Reshaping a minibinder against an XRE-type helix-turn-helix protein

The target is a predicted DNA-binding protein from Pseudomonadota with an XRE-type helix-turn-helix domain. The sequence used may be one domain of it: MEVQTFDDVFDALANTPAEAASMKARADLLGALVAHVKSWGVTQEVAAVRLGVTRPRINDLLRGKLGKFSLDALVDMATAAGLKLEIRIAEAA

The site comprises the target's N-terminal strand, the helices that follow it, and a helix-and-loop patch farther along the chain. The starting binder has 92 residues: MRKFRIKVKMLKKDFELVKEILKGYNLVGFRDAKVIVGEDFDEFVFIGDYTLEEMEELKEKLAEFIVEELREKAYGEEYKEGDGLEVILEED

Predicted complex (target, then binder):
């Protein structure tokens, strides 16, 4: 029996550091978008109209189906939702 | 400090498929993870800073997601939790 411990869930799942970084970025953006959409207090159908997507697409988003959303798609949806994206880059320690 | 963890236990033959499935779910709230390689089963262990109630909800939704994906990608609509997959909530 072997045990590997990771400080970040995405490091445990990703095959490469680049994949982990991509997953984390998409997960952070998806989470923020979901929180914003839920704050509207509207039905999924109304949210879909506001974002210019289908209701099944909103359902996938609200259920956290990360694999259904590229970073580009999340940026498009965040922009449609009225969110302003700011990207902070720092040197890794 | 009391923490809770979710264990995703699967048959060894399903490890890579379940790993790929988990990549498709938003797990951003979990701070620590472990991978346990056993003889007949492997496990992912996710540890988060959530309340028990939040962890119960997350465990239920995660289990539902994995089962749905296993049905779609490998085993068909008859597959259910207990057919080689177990998702368990524990105090850490």

Every structure and every effect on binding described here comes from computation, not measurement. Each trial mutates the parent, meaning the best design so far. Target residues are marked as such, and all others are the binder's.

Trial 1 makes V28N in a loop, where valine rests against target F10 and A27. Does it leave affinity intact?

Prediction: Yes, affinity is intact, and the parent stays. N28 keeps both contacts and hydrogen-bonds to target D28, but N26 loses its bond to the backbone of target A27. The gain and loss may cancel.

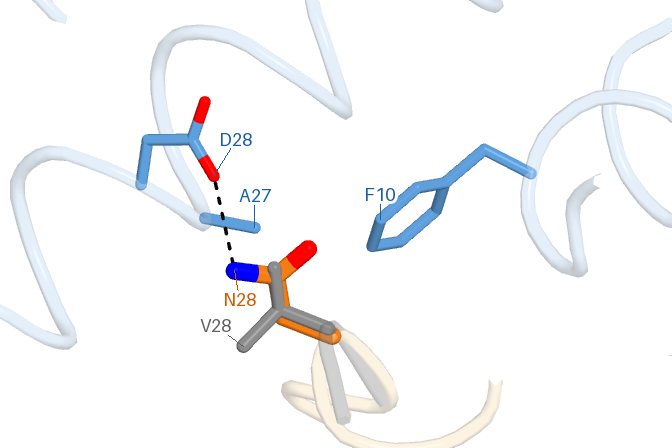
V28N with target F10, A27 and D28, showing the old side chain in gray, the new in orange and target residues in blue. In every panel, a dashed line is a polar contact in that particular model; the text goes by what most predictions agree on, which may be fewer bonds.

Trial 2 makes L22Q+A33D. L22, in the first helix, touches target L13. A33, in the second strand, pairs backbones with target F6 and touches target V9. Should we worry about binding?

Prediction: Yes, binding worsens greatly, and the parent stays. The variant cannot be placed reliably on the target. Both mutations put polar groups against hydrophobic residues, so either could be responsible.

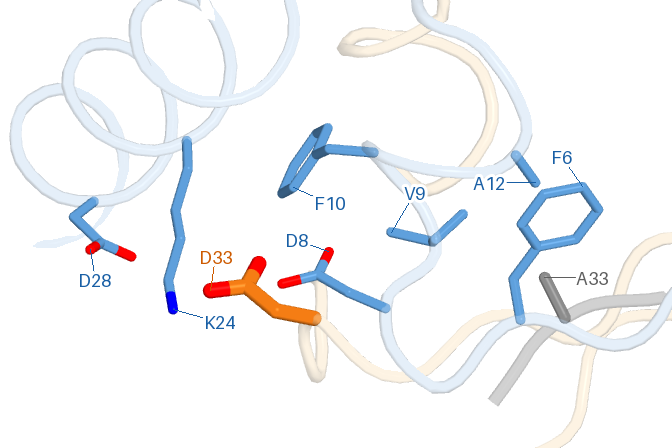
A33D overlaid on the parent's pose, with target residues including F6, V9 and F10.

Trial 3 makes G24N+N26S+V28N+D32K. G24 forms backbone hydrogen bonds with target L66 and G67. N26 contacts target A27, L30 and G64, V28 touches target F10 and A27, and D32 lies near the like-charged target D7. Is binding enhanced?

Prediction: Yes, it is enhanced, and this becomes the parent. N24 keeps the backbone bonds and leans on target G67. S26 retains only target G64, which Y25 now also touches. N28 bonds to the backbone of target A27, and K32 meets target T5. Relief of charge repulsion plausibly helps, though no single mutation can be credited.

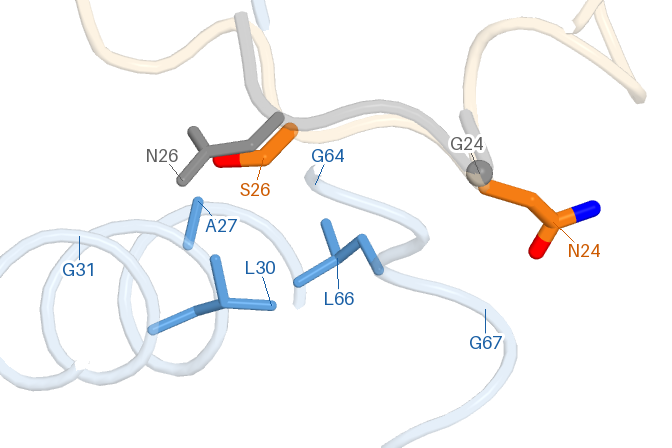
N26S and G24N with target A27, L30, G31, G64, L66 and G67.

Trial 4 makes Y25F. This loop tyrosine hydrogen-bonds to the backbone of target R63 and lies against target G64. Does the variant retain less affinity than the parent?

Prediction: No, it holds more and becomes the parent. F25 keeps only the packing, and N28 leaves target F10. Meanwhile K34 reaches target V3, E57 forms a salt bridge with target K38, and K61 bonds to the backbone of target L62. Removing the hydroxyl may let the binder's second helix settle closer.

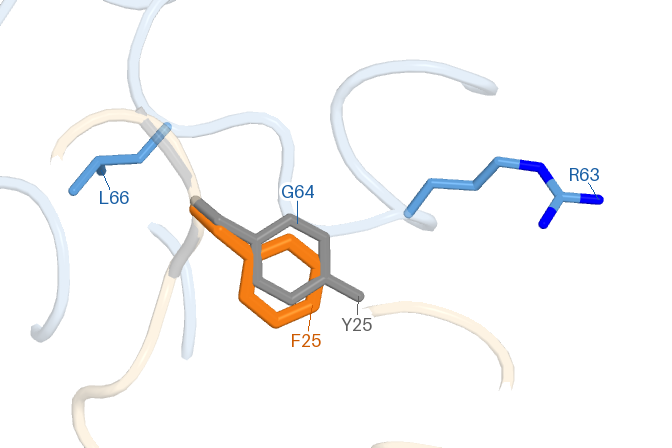
Y25F with target R63, G64 and L66.

Trial 5 makes L58I in the second helix, where leucine has no lasting target contact. Is there a binding penalty?

Prediction: None; it is a bonus, and I58 is carried forward. Isoleucine has no lasting target contact either, so the contacts do not explain the gain.

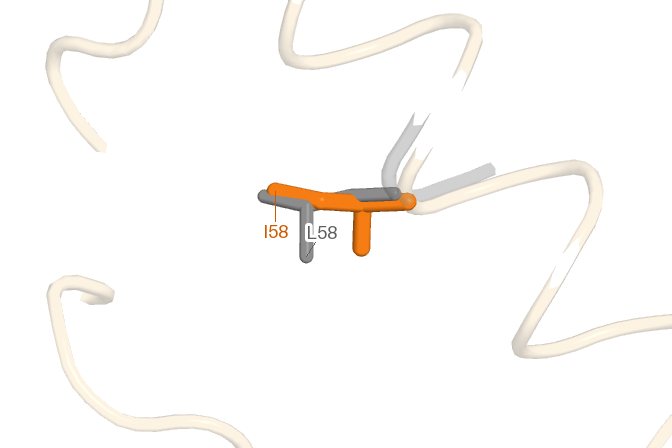
L58I, with no target residue near enough to draw.

Trial 6 makes K19F+F25W+F44Y+F65L. K19 and F44 touch target L13, F25 touches target G64, and F65 touches target K65. Does affinity remain intact?

Prediction: No, it drops sharply, and the parent stays. No dependable bound arrangement emerges. Three enlarged side chains may crowd the interface, but the four effects cannot be separated.

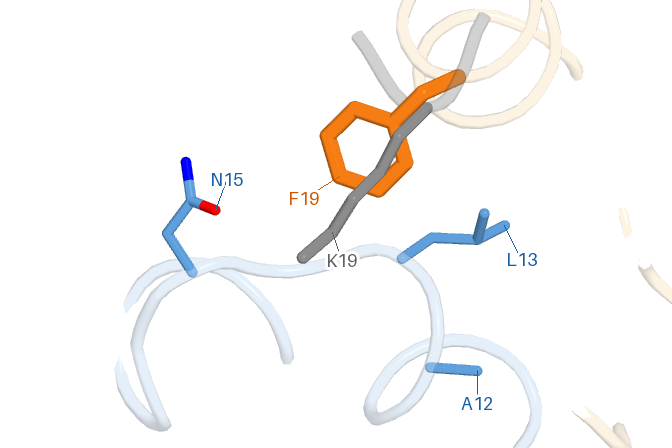
K19F with target A12, L13 and N15.

Trial 7 makes K32E+F65N. K32 rests on target T5, and F65 on target K65. Is there cause for concern about binding?

Prediction: Yes, binding becomes far weaker, and the parent stays. E32 still meets target T5, but N65 only grazes target K65. Despite new contacts with target F10 and N15, the second helix loses its bonds to target K38 and L62. Lost aromatic packing and a negative charge near target D7 may both contribute.

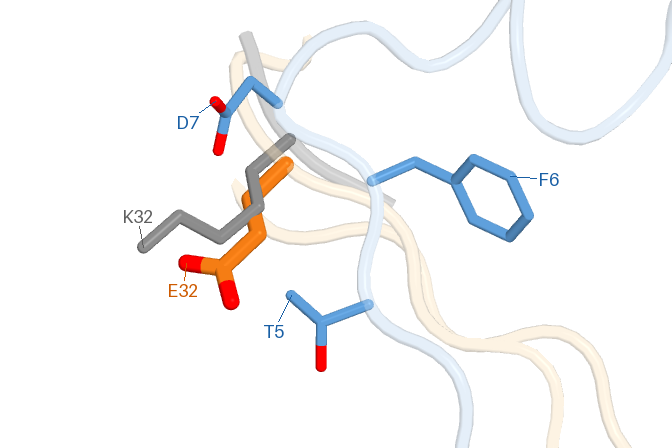
K32E with target T5, F6 and D7.

Trial 8 makes N28F+K61M. N28 touches target A27. K61 bonds to the backbone of target L62, touches target R63 and sits near the like-charged target K38. Does the pair enhance binding?

Prediction: Yes, and both mutations are carried forward. F28 spreads across target A27, D28 and G31, while M61 keeps only target R63. The ring probably exploits the space over the glycine, and methionine removes a repulsion. Either could supply the gain.

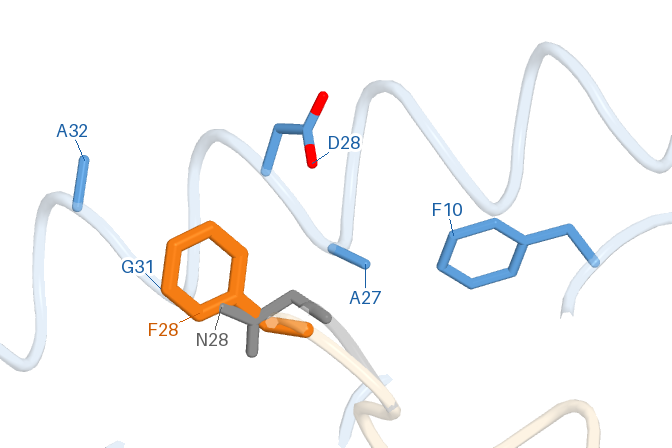
N28F with target F10, A27, D28, G31 and A32.

Trial 9 makes K23I in the first helix. The lysine lies along target L13, E19 and M23, forming a salt bridge with the glutamate. Does the variant retain less affinity?

Prediction: Yes, far less, and the parent stays. Its placement on the target becomes uncertain. Short, branched isoleucine cannot form the salt bridge and probably lacks lysine's reach across this surface.

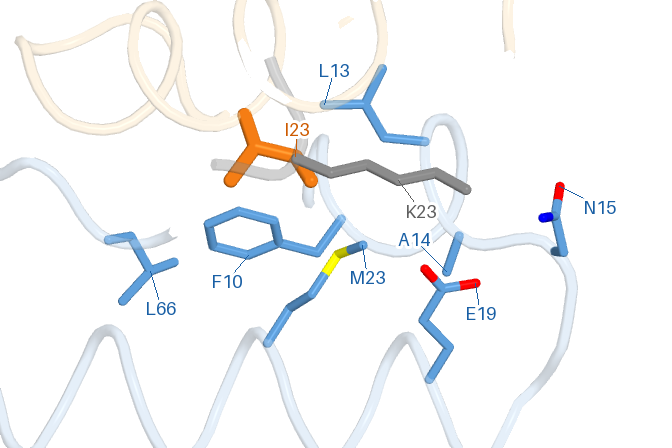
K23I with target residues including L13, E19 and M23.

Trial 10 makes R31V+K34R in the second strand. R31 skims target D7, D8 and V9, while K34 contacts target V3 and T5. Is there any penalty?

Prediction: None, and no bonus either, so the parent stays. Contacts are unchanged, suggesting that position 31 is peripheral and that either long, basic side chain serves at 34.

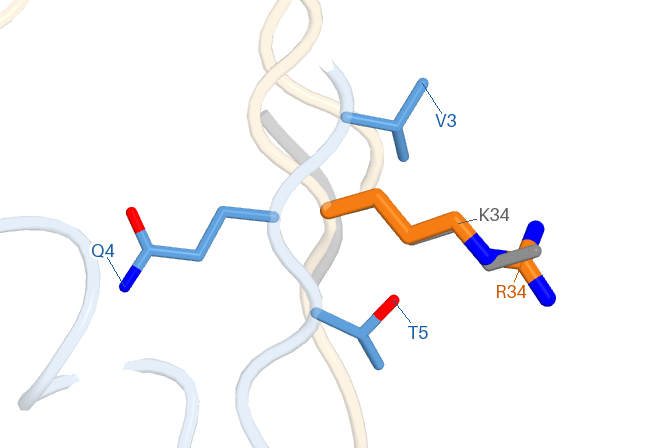
K34R with target V3, Q4 and T5.

Trial 11 makes F25L+K32P. F25 covers target G64, and K32 touches target T5. Is affinity preserved?

Prediction: No, it falls steeply, and the parent stays. Both new residues make only glancing contact. A few contacts appear elsewhere, but F28 leaves target A27 and G31, and E68 loses a salt bridge to target K65. Proline may distort the strand, and leucine may cover glycine less well than a flat ring does.

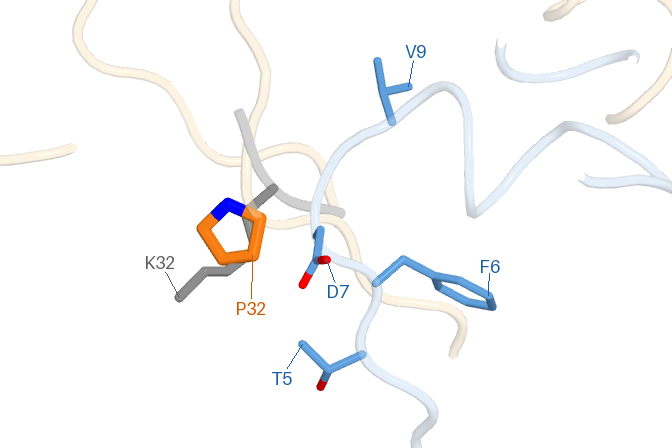
K32P with target T5, F6, D7 and V9.

Trial 12 makes R31F, where arginine only brushes target D7, D8 and V9. Should we fear for binding?

Prediction: No, binding seems unaffected, and the parent stays. F31 brushes the same residues and target F6, again suggesting a position at the margin of the interface.

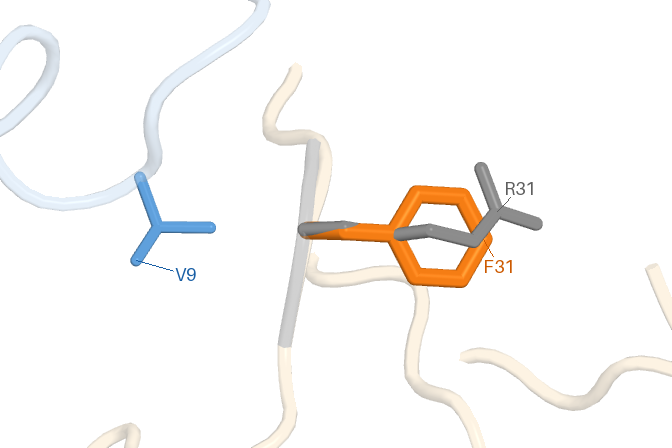
R31F with target V9.

Trial 13 makes N24F at the end of the first helix. Asparagine forms backbone bonds with target L66 and G67 and rests against the latter. Is binding enhanced?

Prediction: No, it is greatly diminished, and the parent stays. No convincing complex forms in the model. Glycine and asparagine both readily adopt the unusual backbone angles found at helix ends, which may be what this position needs.

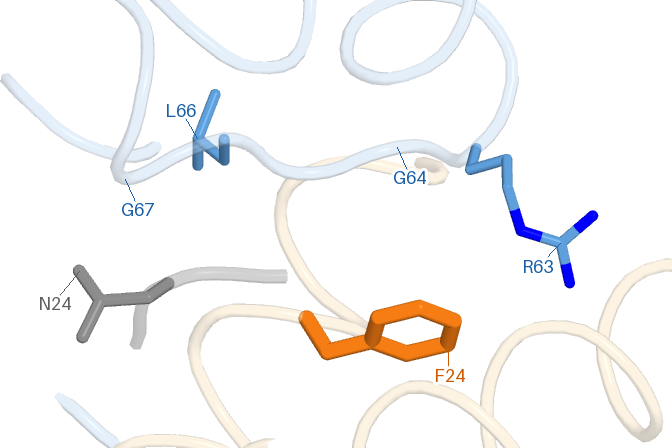
N24F overlaid on the parent's pose, with target R63, G64, L66 and G67.

Trial 14 makes E64D in the second helix, where glutamate forms a salt bridge with target R63. Does the variant hold less affinity?

Prediction: No, it retains about the same, and the parent stays. D64 keeps the bridge, presumably because the flexible arginine accommodates a shorter partner.

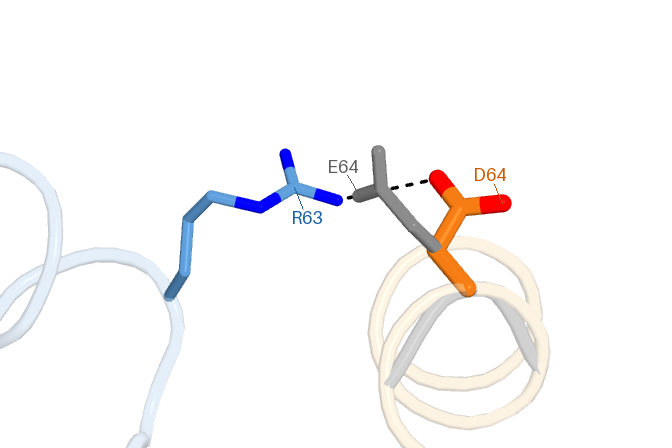
E64D with target R63.

Trial 15 makes K32E+F46Y. K32 contacts target T5, while F46, in the third strand, scarcely reaches target V9. Is there a cost to binding?

Prediction: Yes, there is a penalty, and the parent stays. E32 keeps its contact and Y46 now sits against target V9, so lost packing is no explanation. Repulsion from target D7 would fit both K32E variants, although neither isolates that mutation.

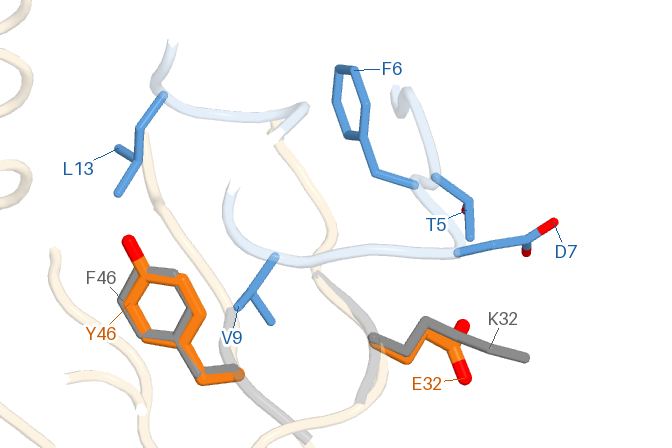
K32E and F46Y with target T5, F6, D7, V9 and L13.

Trial 16 makes I36A in the second strand, where isoleucine touches target M1 and V3. Does it leave affinity intact?

Prediction: Yes, affinity is intact, and the parent stays. A36 touches only target M1, so the other contact appears dispensable.

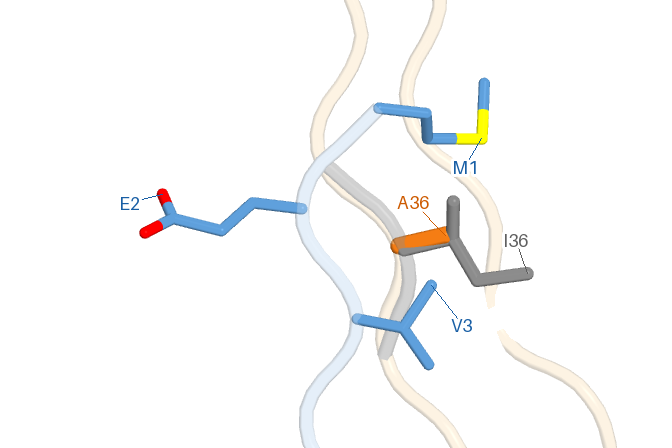
I36A with target M1, E2 and V3.

Trial 17 makes D49E+M61E. D49, in a loop, has no persistent target contact, and M61 lies against target R63. Should we worry about this pair?

Prediction: Yes, binding worsens, and the parent stays. E49 makes no persistent contact either, E61 hardly reaches target R63, and E68 loses its bridge to target K65. Methionine's packing may be worth more than an opposite charge here, though D49E could contribute.

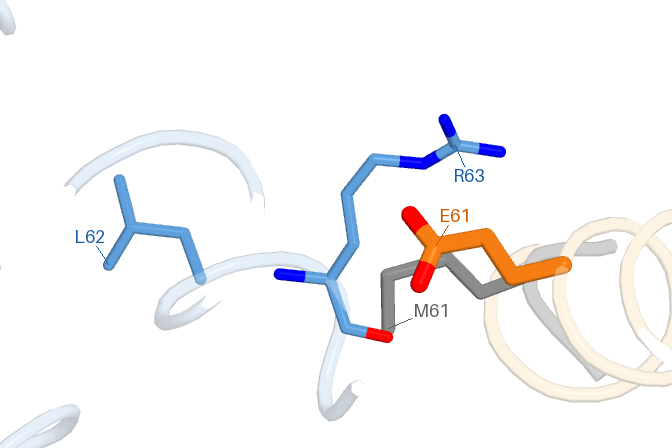
M61E with target L62 and R63.

Trial 18 makes N24I, replacing the asparagine whose backbone bonds to target L66 and G67. Does it enhance binding?

Prediction: No, binding is severely diminished, and the parent stays. The model finds no trustworthy placement. Branched isoleucine, like phenylalanine, probably suits this helix end poorly.

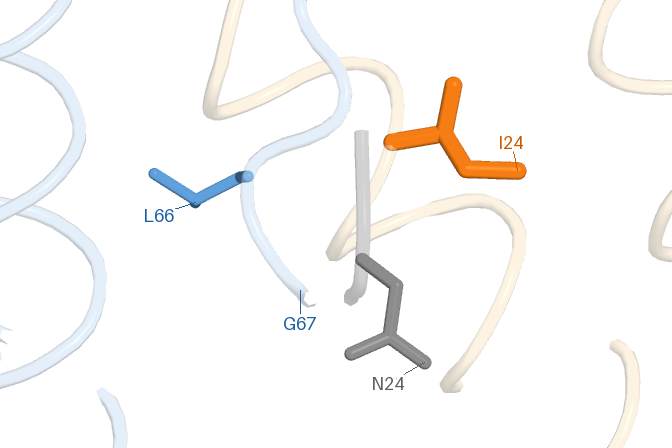
N24I overlaid on the parent's pose, with target L66 and G67.

The best design comes from trial 8 and carries G24N+Y25F+N26S+V28F+D32K+L58I+K61M. It is predicted to bind far better than the start, through a confidently modelled interface: MRKFRIKVKMLKKDFELVKEILKNFSLFGFRKAKVIVGEDFDEFVFIGDYTLEEMEEIKEMLAEFIVEELREKAYGEEYKEGDGLEVILEED

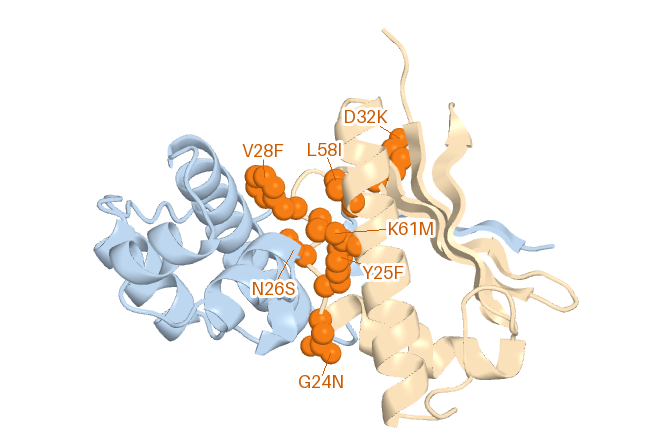
The final complex, with the target in pale blue, the binder in pale orange and side chains that differ from the start as orange spheres.

The predictions favor a binder whose strand pairs with the target's, joining the backbones of A33, V35 and V37 to target F6, Q4 and E2. Beside it, K19, L22 and F44 cover target L13, and the long, positive K23 reaches target E19. They favor asparagine or glycine at 24 and phenylalanine at 25, over target G64. Serine at 26, phenylalanine at 28, lysine at 32 and methionine at 61 belong to favorable combinations, while isoleucine at 58 helps for reasons unseen. In the second helix, acids at 57, 64 and 68 meet target K38, R63 and K65, with F65 packed against that last lysine.

Positions 31, 34, 36 and 64 tolerate the substitutions tried. The predictions argue most directly against bulky hydrophobic residues at 24 and isoleucine at 23. Combined mutations also suggest avoiding polar residues at 22, 33 and 65, acids at 32 and 61, and proline in the pairing strand.